The target is a YqcC-like domain-containing protein from Pseudoalteromonas.

Target sequence: MNSELLIQLDELETCLKATGLWQDEPISAKALTSTEPFCCDTMTFAQWLQFVFLGKMRTMVESGEALPENMAIAPMAEMVLSEHLYFNAVHQCLKNLDNTIAKSA

Starting minibinder sequence: MKNLSKKELIEEVKFLLERASPEENEEILDEFEEAVESSNFSKKEKLNLYKELVEILPKIAKEKGYTFEDKRPFKKFMGAEFLFALSI

Predicted starting complex, target first:
Amino acid sequence: MNSELLIQLDELETCLKATGLWQDEPISAKALTSTEPFCCDTMTFAQWLQFVFLGKMRTMVESGEALPENMAIAPMAEMVLSEHLYFNAVHQCLKNLDNTIAKSA
Amino acid sequence: MKNLSKKELIEEVKFLLERASPEENEEILDEFEEAVESSNFSKKEKLNLYKELVEILPKIAKEKGYTFEDKRPFKKFMGAEFLFALSI
Repeated sequence: MNSELLIQLDELETCLKATGLWQDEPISAKALTSTEPFCCDTMTFAQWLQFVFLGKMRTMVESGEALPENMAIAPMAEMVLSEHLYFNAVHQCLKNLDNTIAKSA
Repeated sequence: MKNLSKKELIEEVKFLLERASPEENEEILDEFEEAVESSNFSKKEKLNLYKELVEILPKIAKEKGYTFEDKRPFKKFMGAEFLFALSI
């Protein structure tokens, strides 16, 4: 089991909550049907992290499914969050995840 | 882009993206992917090429002052290369 990834996913969740990017309200089922990358037509990147990315990654790690061989989510934060007040905190959490997956590949 | 070295591929795609209109970006990125996938590069080399380009895209978007909509081909490419959504 890759427990380091699970810890880092929990850290990302904590970071989103501490920075005000985590929402208590659920996302609509329709928003989750998006076929666009990062669901960019139906939700923000922060919403995507909360409602799609965290759950999908946790499921993959816990089930033992093959992890992505190369993941670069931190550049996506740079693309869409770079002017956000708490970008550095979120970006670092994502870099930690990217680095851990690169080591495991 | 076919038959270029790894360095030449990155230089060429960067050159094209820096000069392209937003409408041309998807085709340019598709051509890069086709060149990489048709190459004799190792799996590790291909992953490094994709990662190099993904790291450049936000910088190009910032330099060119792209709107949210202009960035969509870049975001699509970035998602496809590192998330299981398009390859899975």

Every structure and every effect on binding described here comes from computation, not from measurement.

Does replacing the binder's phenylalanine 74 with proline enhance affinity over the starting design? No, predicted affinity is diminished. Phe74, in binder helix 4, rests against target Met79, whereas the proline candidate cannot be placed reliably on the target. Proline removes the aromatic ring and tends to disrupt helices, either of which could explain the loss. The starting design remains the current lead.

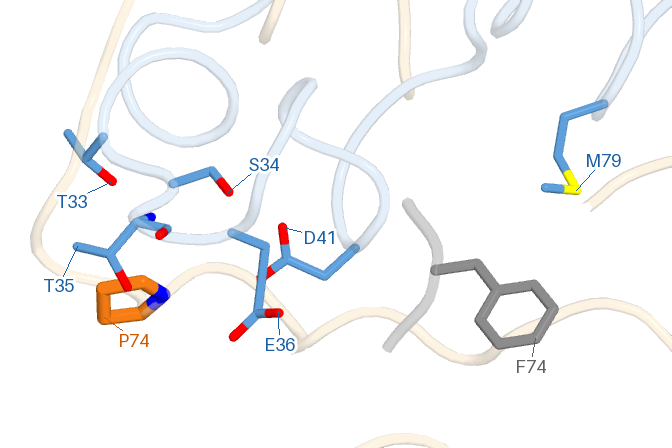
Phenylalanine 74 to proline, overlaid on the earlier pose near target Glu36 and Met79, with the old side chain gray, the new one orange and target residues blue. Throughout, dashed lines are the polar contacts of just the one model drawn; the description keeps to bonds found in a majority of the models.

Arginine 72 to tyrosine: good idea or bad idea for binding? Good idea, as predicted affinity rises. On helix 4, Arg72 forms a salt bridge with target Glu36. Tyr72 hydrogen-bonds to that glutamate instead and lies against both it and target Pro37. The ring probably adds surface contact while the hydroxyl preserves a polar link. Tyr72 is carried forward.

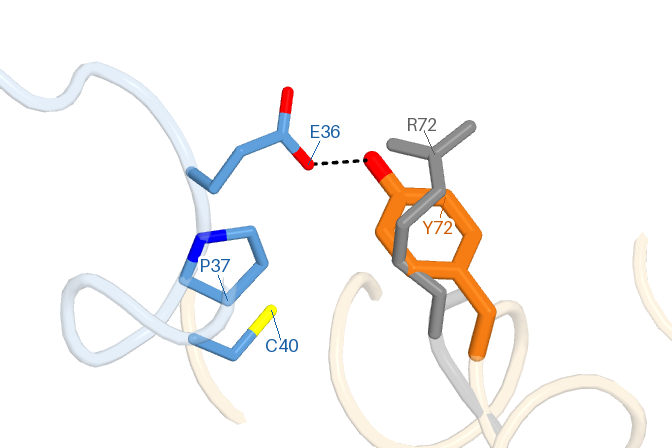
Arginine 72 to tyrosine, beside target Glu36, Pro37 and Cys40.

Are valine 54 to tryptophan, phenylalanine 68 to methionine and leucine 83 to methionine likely to make the binder stickier? No, it is predicted to be less sticky. Position 54, on helix 3, trades target Pro75 for Ala72. On helix 4, position 68 loses a faint touch on target Cys40, and position 83 leaves target Phe38 and Ile73 for Pro37. Those lost hydrophobic contacts may outweigh gains elsewhere, but no single replacement can be blamed, and none is kept.

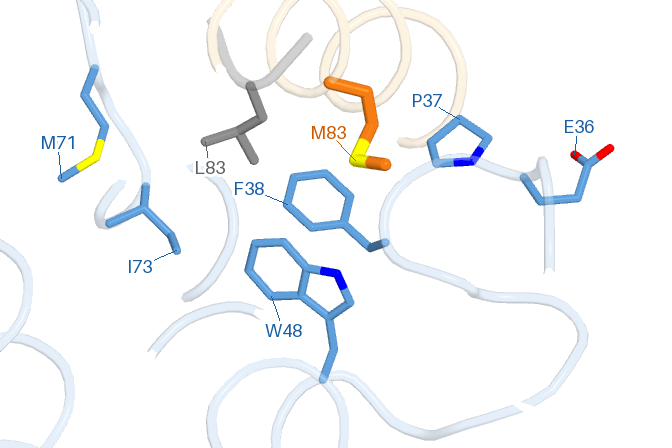
Leucine 83 to methionine, with target Pro37, Phe38, Trp48 and Ile73.

Is binding enhanced by methionine 78 to tryptophan, phenylalanine 82 to leucine and leucine 83 to valine? No, predicted binding is greatly diminished. In the current lead, Met78 meets target Pro75, Met76 and Met79, Phe82 meets target Asn70 and Ala72, and Leu83 meets target Phe38 and Ile73. The candidate yields no trustworthy arrangement and is dropped. All three helix 4 positions stay hydrophobic, which suggests that shape matters too.

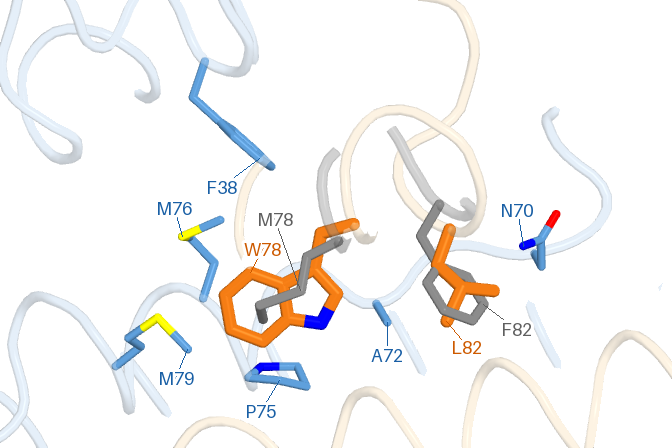
Methionine 78 to tryptophan and phenylalanine 82 to leucine, with target Ala72, Pro75, Met76 and Met79.

With lysine 75 to methionine, glycine 79 to aspartate and alanine 85 to serine, is the binder a weaker or stronger partner? Stronger, the prediction says. Where Lys75 touches target Met76, Met75 also reaches target Cys40 and Val80, a nonpolar patch that plausibly favors an uncharged chain. Gly79 only grazes target Phe38, while Asp79 contacts Pro37 and Phe38 and hydrogen-bonds to the latter's backbone. Ser85, unlike alanine, settles against target Pro68 and bonds to the Asn70 backbone. These helix 4 replacements enter the current lead together.

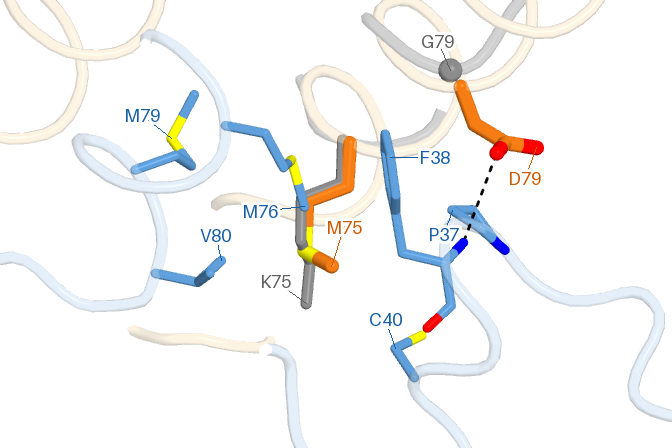
Lysine 75 to methionine and glycine 79 to aspartate, with target Pro37, Phe38, Cys40, Met76 and Val80.

Does a candidate with methionine 78 to asparagine and isoleucine 88 to leucine show enhanced affinity over the current lead? No, computed affinity is sharply diminished. Asn78 gives up methionine's contacts with target Pro75, Met76 and Met79, and terminal residue 88 brushes target Leu32 instead of Ala66 and Glu69. The binder shifts, breaking the salt bridge from its Lys59 to target Glu78. A short polar chain probably suits the hydrophobic site poorly, though it is not tested alone. Both are discarded.

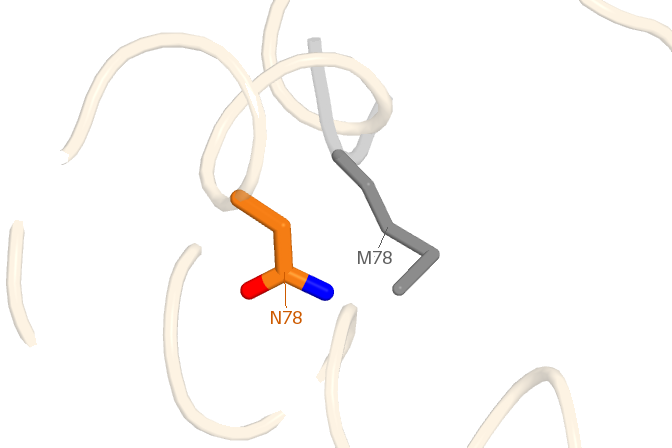
Methionine 78 to asparagine, with the earlier binder overlaid on the new pose.

How about lysine 43 to asparagine with aspartate 79 to leucine: good idea or bad? Bad idea; predicted binding drops. Position 43, on helix 3, loses a marginal contact with target Glu69. Leu79 still touches target Pro37 and Phe38 but lacks aspartate's hydrogen bond to the Phe38 backbone. That bond seems the likelier cost, and neither replacement stays.

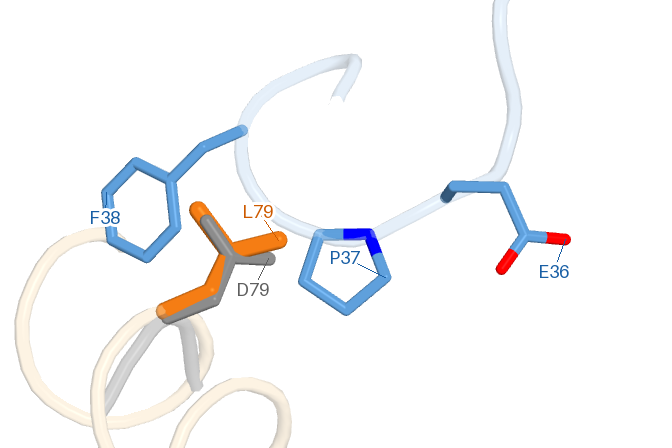
Aspartate 79 to leucine, beside target Glu36, Pro37 and Phe38.

Is leucine 86 to phenylalanine likely to make the binder stickier? No, modelled binding is about unchanged. Leu86, late in helix 4, contacts target Met60 and Pro68, and the larger ring adds target Lys56, Met57 and Met71. The contacts do not explain why this brings no benefit. Leu86 stays.

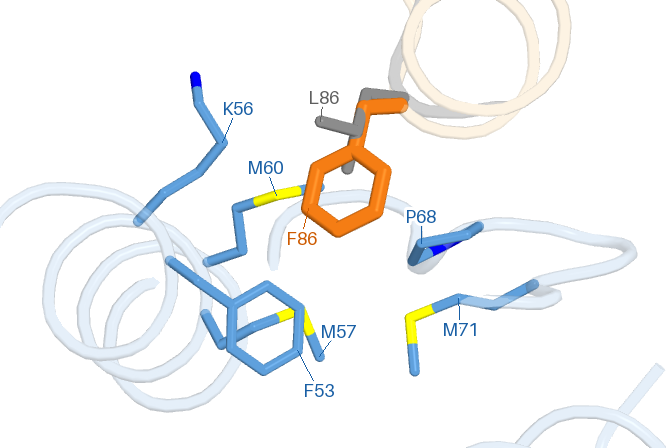
Leucine 86 to phenylalanine, among target Lys56, Met57, Met60, Pro68 and Met71.

Is binding enhanced by methionine 75 to tyrosine, aspartate 79 to glutamate and serine 85 to alanine? No, it is predicted to be essentially unaltered. Tyr75 keeps target Cys40 and Val80 while exchanging Met76 for Pro37 and Met79. Glu79 preserves the bond to the backbone of target Phe38, suggesting that either carboxylate can serve. Ala85 loses the bond to target Asn70. The current lead stands.

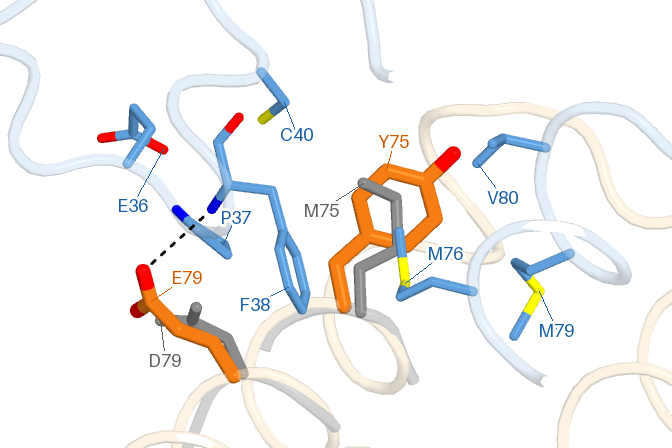
Methionine 75 to tyrosine and aspartate 79 to glutamate, with target Pro37, Phe38, Cys40 and Val80.

Does serine 85 to histidine make a weaker or stronger partner? Apparently neither, by computation. Ser85 contacts target Pro68 and bonds to the Asn70 backbone, while histidine finds no lasting partner. Those serine contacts therefore seem to contribute little. Histidine is not adopted.

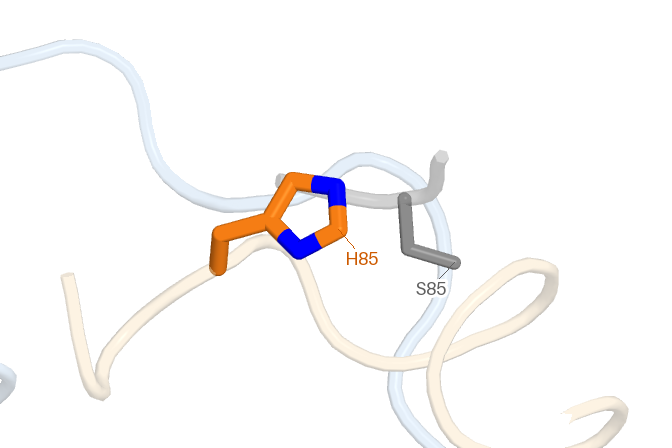
Serine 85 to histidine, with the earlier binder overlaid on the new pose.

Do aspartate 70 to glutamate, methionine 78 to phenylalanine and serine 85 to alanine enhance affinity over the current lead? No, expected affinity falls steeply. The candidate has no dependable placement to inspect and is set aside. In the current lead, Asp70 makes no stable target contact and Ser85 appears dispensable, so suspicion falls on position 78. A rigid ring may fit poorly where flexible methionine nestles against target Pro75, Met76 and Met79.

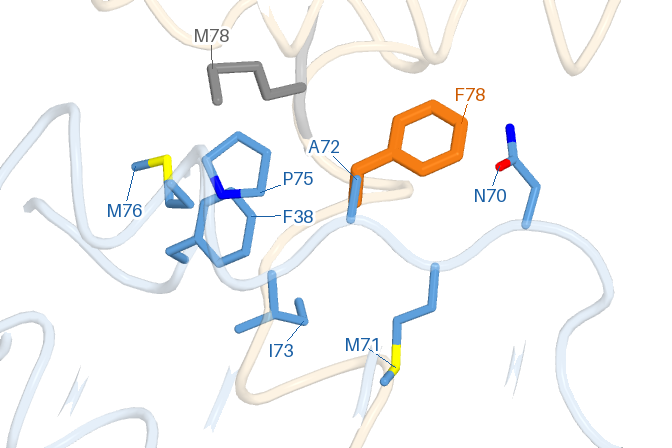
Methionine 78 to phenylalanine, overlaid on the earlier pose near target Phe38, Pro75 and Met76.

Leucine 47 to arginine, methionine 75 to tryptophan and phenylalanine 82 to glutamine: good idea or bad? Bad idea; predicted binding plunges. On helix 3, Arg47 keeps leucine's contact with target Asn70 and turns the one with Glu69 into a salt bridge. Trp75 adds target Pro37 and Phe38. But Phe82 in the current lead sits among target Trp48, Phe53, Met71 and Ile73, and Gln82 reaches only target Ala72. Leaving that hydrophobic cluster is a plausible cause, though not an isolated one. None is kept.

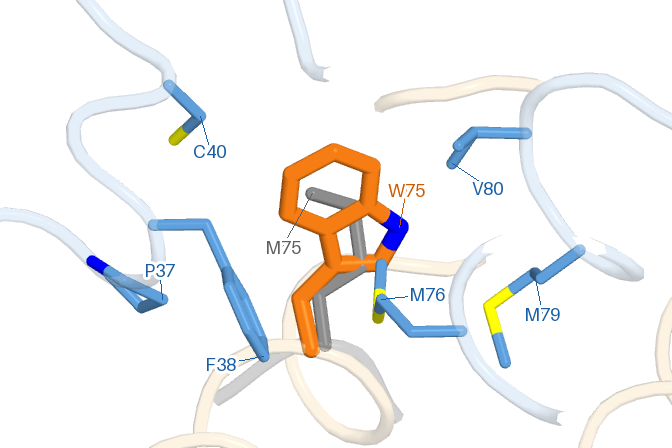
Methionine 75 to tryptophan, with target Pro37, Phe38, Cys40, Met76 and Val80.

Is serine 85 to alanine, on its own, likely to make the binder stickier? No, binding is expected to stay much the same. Alanine loses the contacts with target Pro68 and Asn70, hydrogen bond included. This reversal suggests that the earlier three-part gain comes mostly from the binder's Met75, Asp79 or both. Ser85 remains.

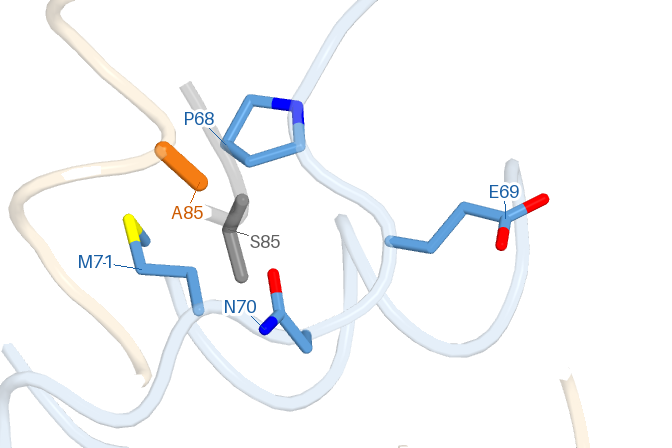
Serine 85 to alanine, near target Pro68, Glu69, Asn70 and Met71.

Is binding enhanced by leucine 47 to glycine with glutamate 81 to phenylalanine? Yes, modelled binding is enhanced. Leu47 leans on target Glu69 and Asn70, whereas glycine only skims Asn70. On helix 4, Glu81's hydrogen bond to target Asn70 gives way to a ring lying along target Asn70, Met71 and Ala72. Broader coverage of this loop may be the benefit, and glycine may make room for it, but the effects cannot be separated. Both join the current lead.

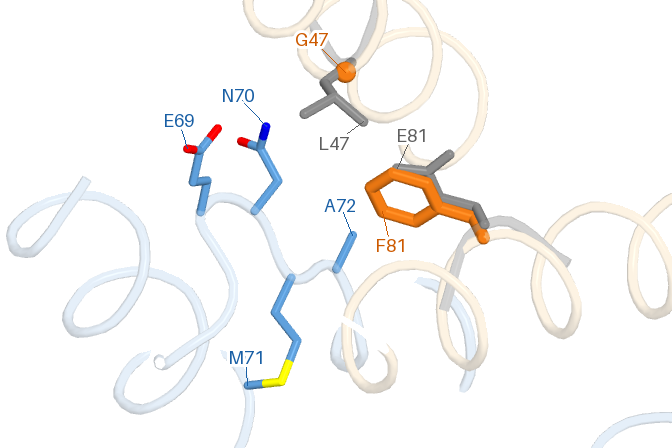
Glutamate 81 to phenylalanine and leucine 47 to glycine, with target Glu69, Asn70, Met71 and Ala72.

Does valine 54 to alanine give a weaker or stronger partner? Neither, as far as the prediction shows. Valine presses on target Pro75, while alanine only brushes it and Ala72. A few contacts elsewhere also fade, including binder Ala61 against target Met79, apparently at little cost. Val54 is retained.

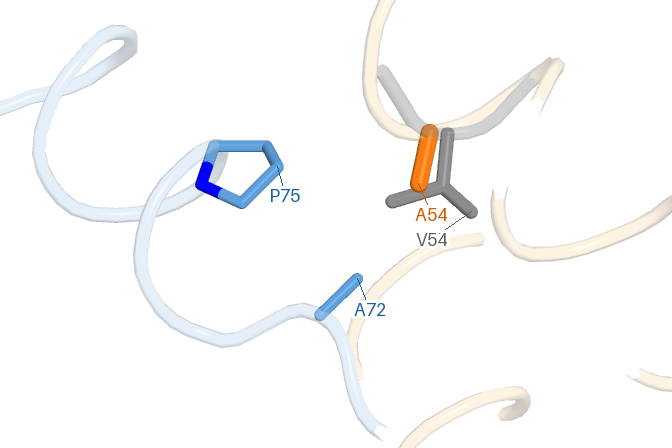
Valine 54 to alanine, beside target Ala72 and Pro75.

Does phenylalanine 82 to tyrosine enhance affinity over the current lead? Yes, predicted affinity is enhanced. Phe82 now contacts target Phe38, Trp48 and Phe53. Tyrosine keeps these and adds target Ile73, while binder Ile88 picks up target Leu67. No hydrogen bond appears for the hydroxyl, so a snugger fit in the aromatic cluster is a reasonable guess. Tyr82 is kept.

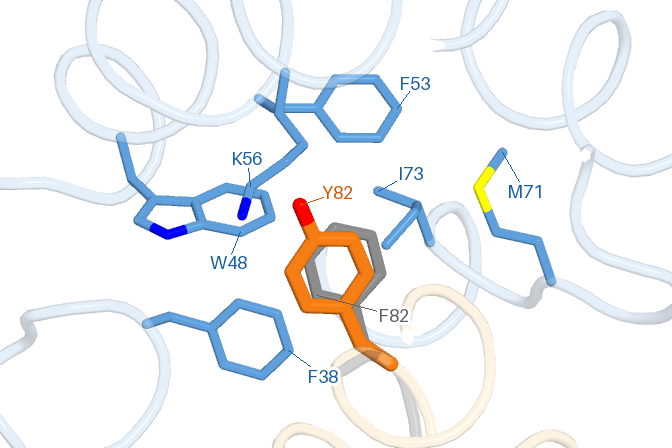
Phenylalanine 82 to tyrosine, among target Phe38, Trp48, Phe53 and Ile73.

That candidate is the best overall, with predicted binding far better than at the start. It carries the new residues Gly47, Tyr72, Met75, Asp79, Phe81, Tyr82 and Ser85.

Final sequence: MKNLSKKELIEEVKFLLERASPEENEEILDEFEEAVESSNFSKKEKGNLYKELVEILPKIAKEKGYTFEDKYPFMKFMDAFYLFSLSI

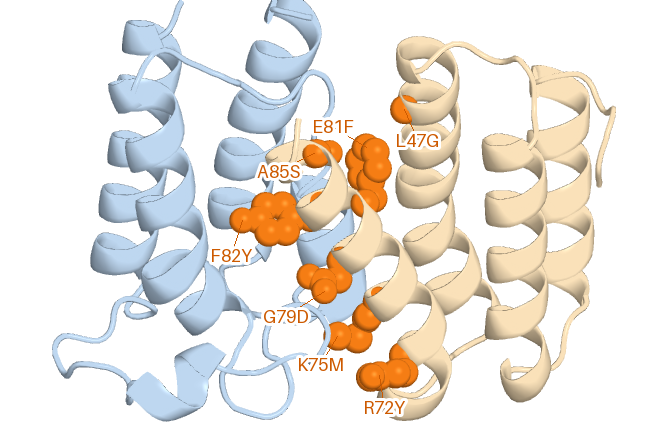
The final complex, with the target pale blue, the binder pale orange and side chains that differ from the start as orange spheres.

So what does this target want from a binder? The predictions favor a largely hydrophobic face on helix 4. At its center are flexible methionine at 78, against target Phe38, Pro75, Met76 and Met79, and an aromatic ring at 82, preferably tyrosine, beside target Trp48 and Phe53. Around them, Phe74 covers target Met79, Met75 spans target Cys40, Met76 and Val80, and Phe81, paired with Gly47, lies along the target's Asn70 loop.

At the edges, they favor tyrosine at 72 for target Glu36 and Pro37, and a carboxylate at 79 for the backbone of target Phe38. Helix 3 adds Pro58 and the Lys59 salt bridge at target Glu78, though neither is tested. Binder positions 54, 85 and 86 tolerate the single replacements tried.

The predictions argue against proline at 74 and, on the evidence of combined replacements, against aromatic or short polar chains at 78 and against giving up the ring at 82. Extra contacts alone do not guarantee better predicted binding.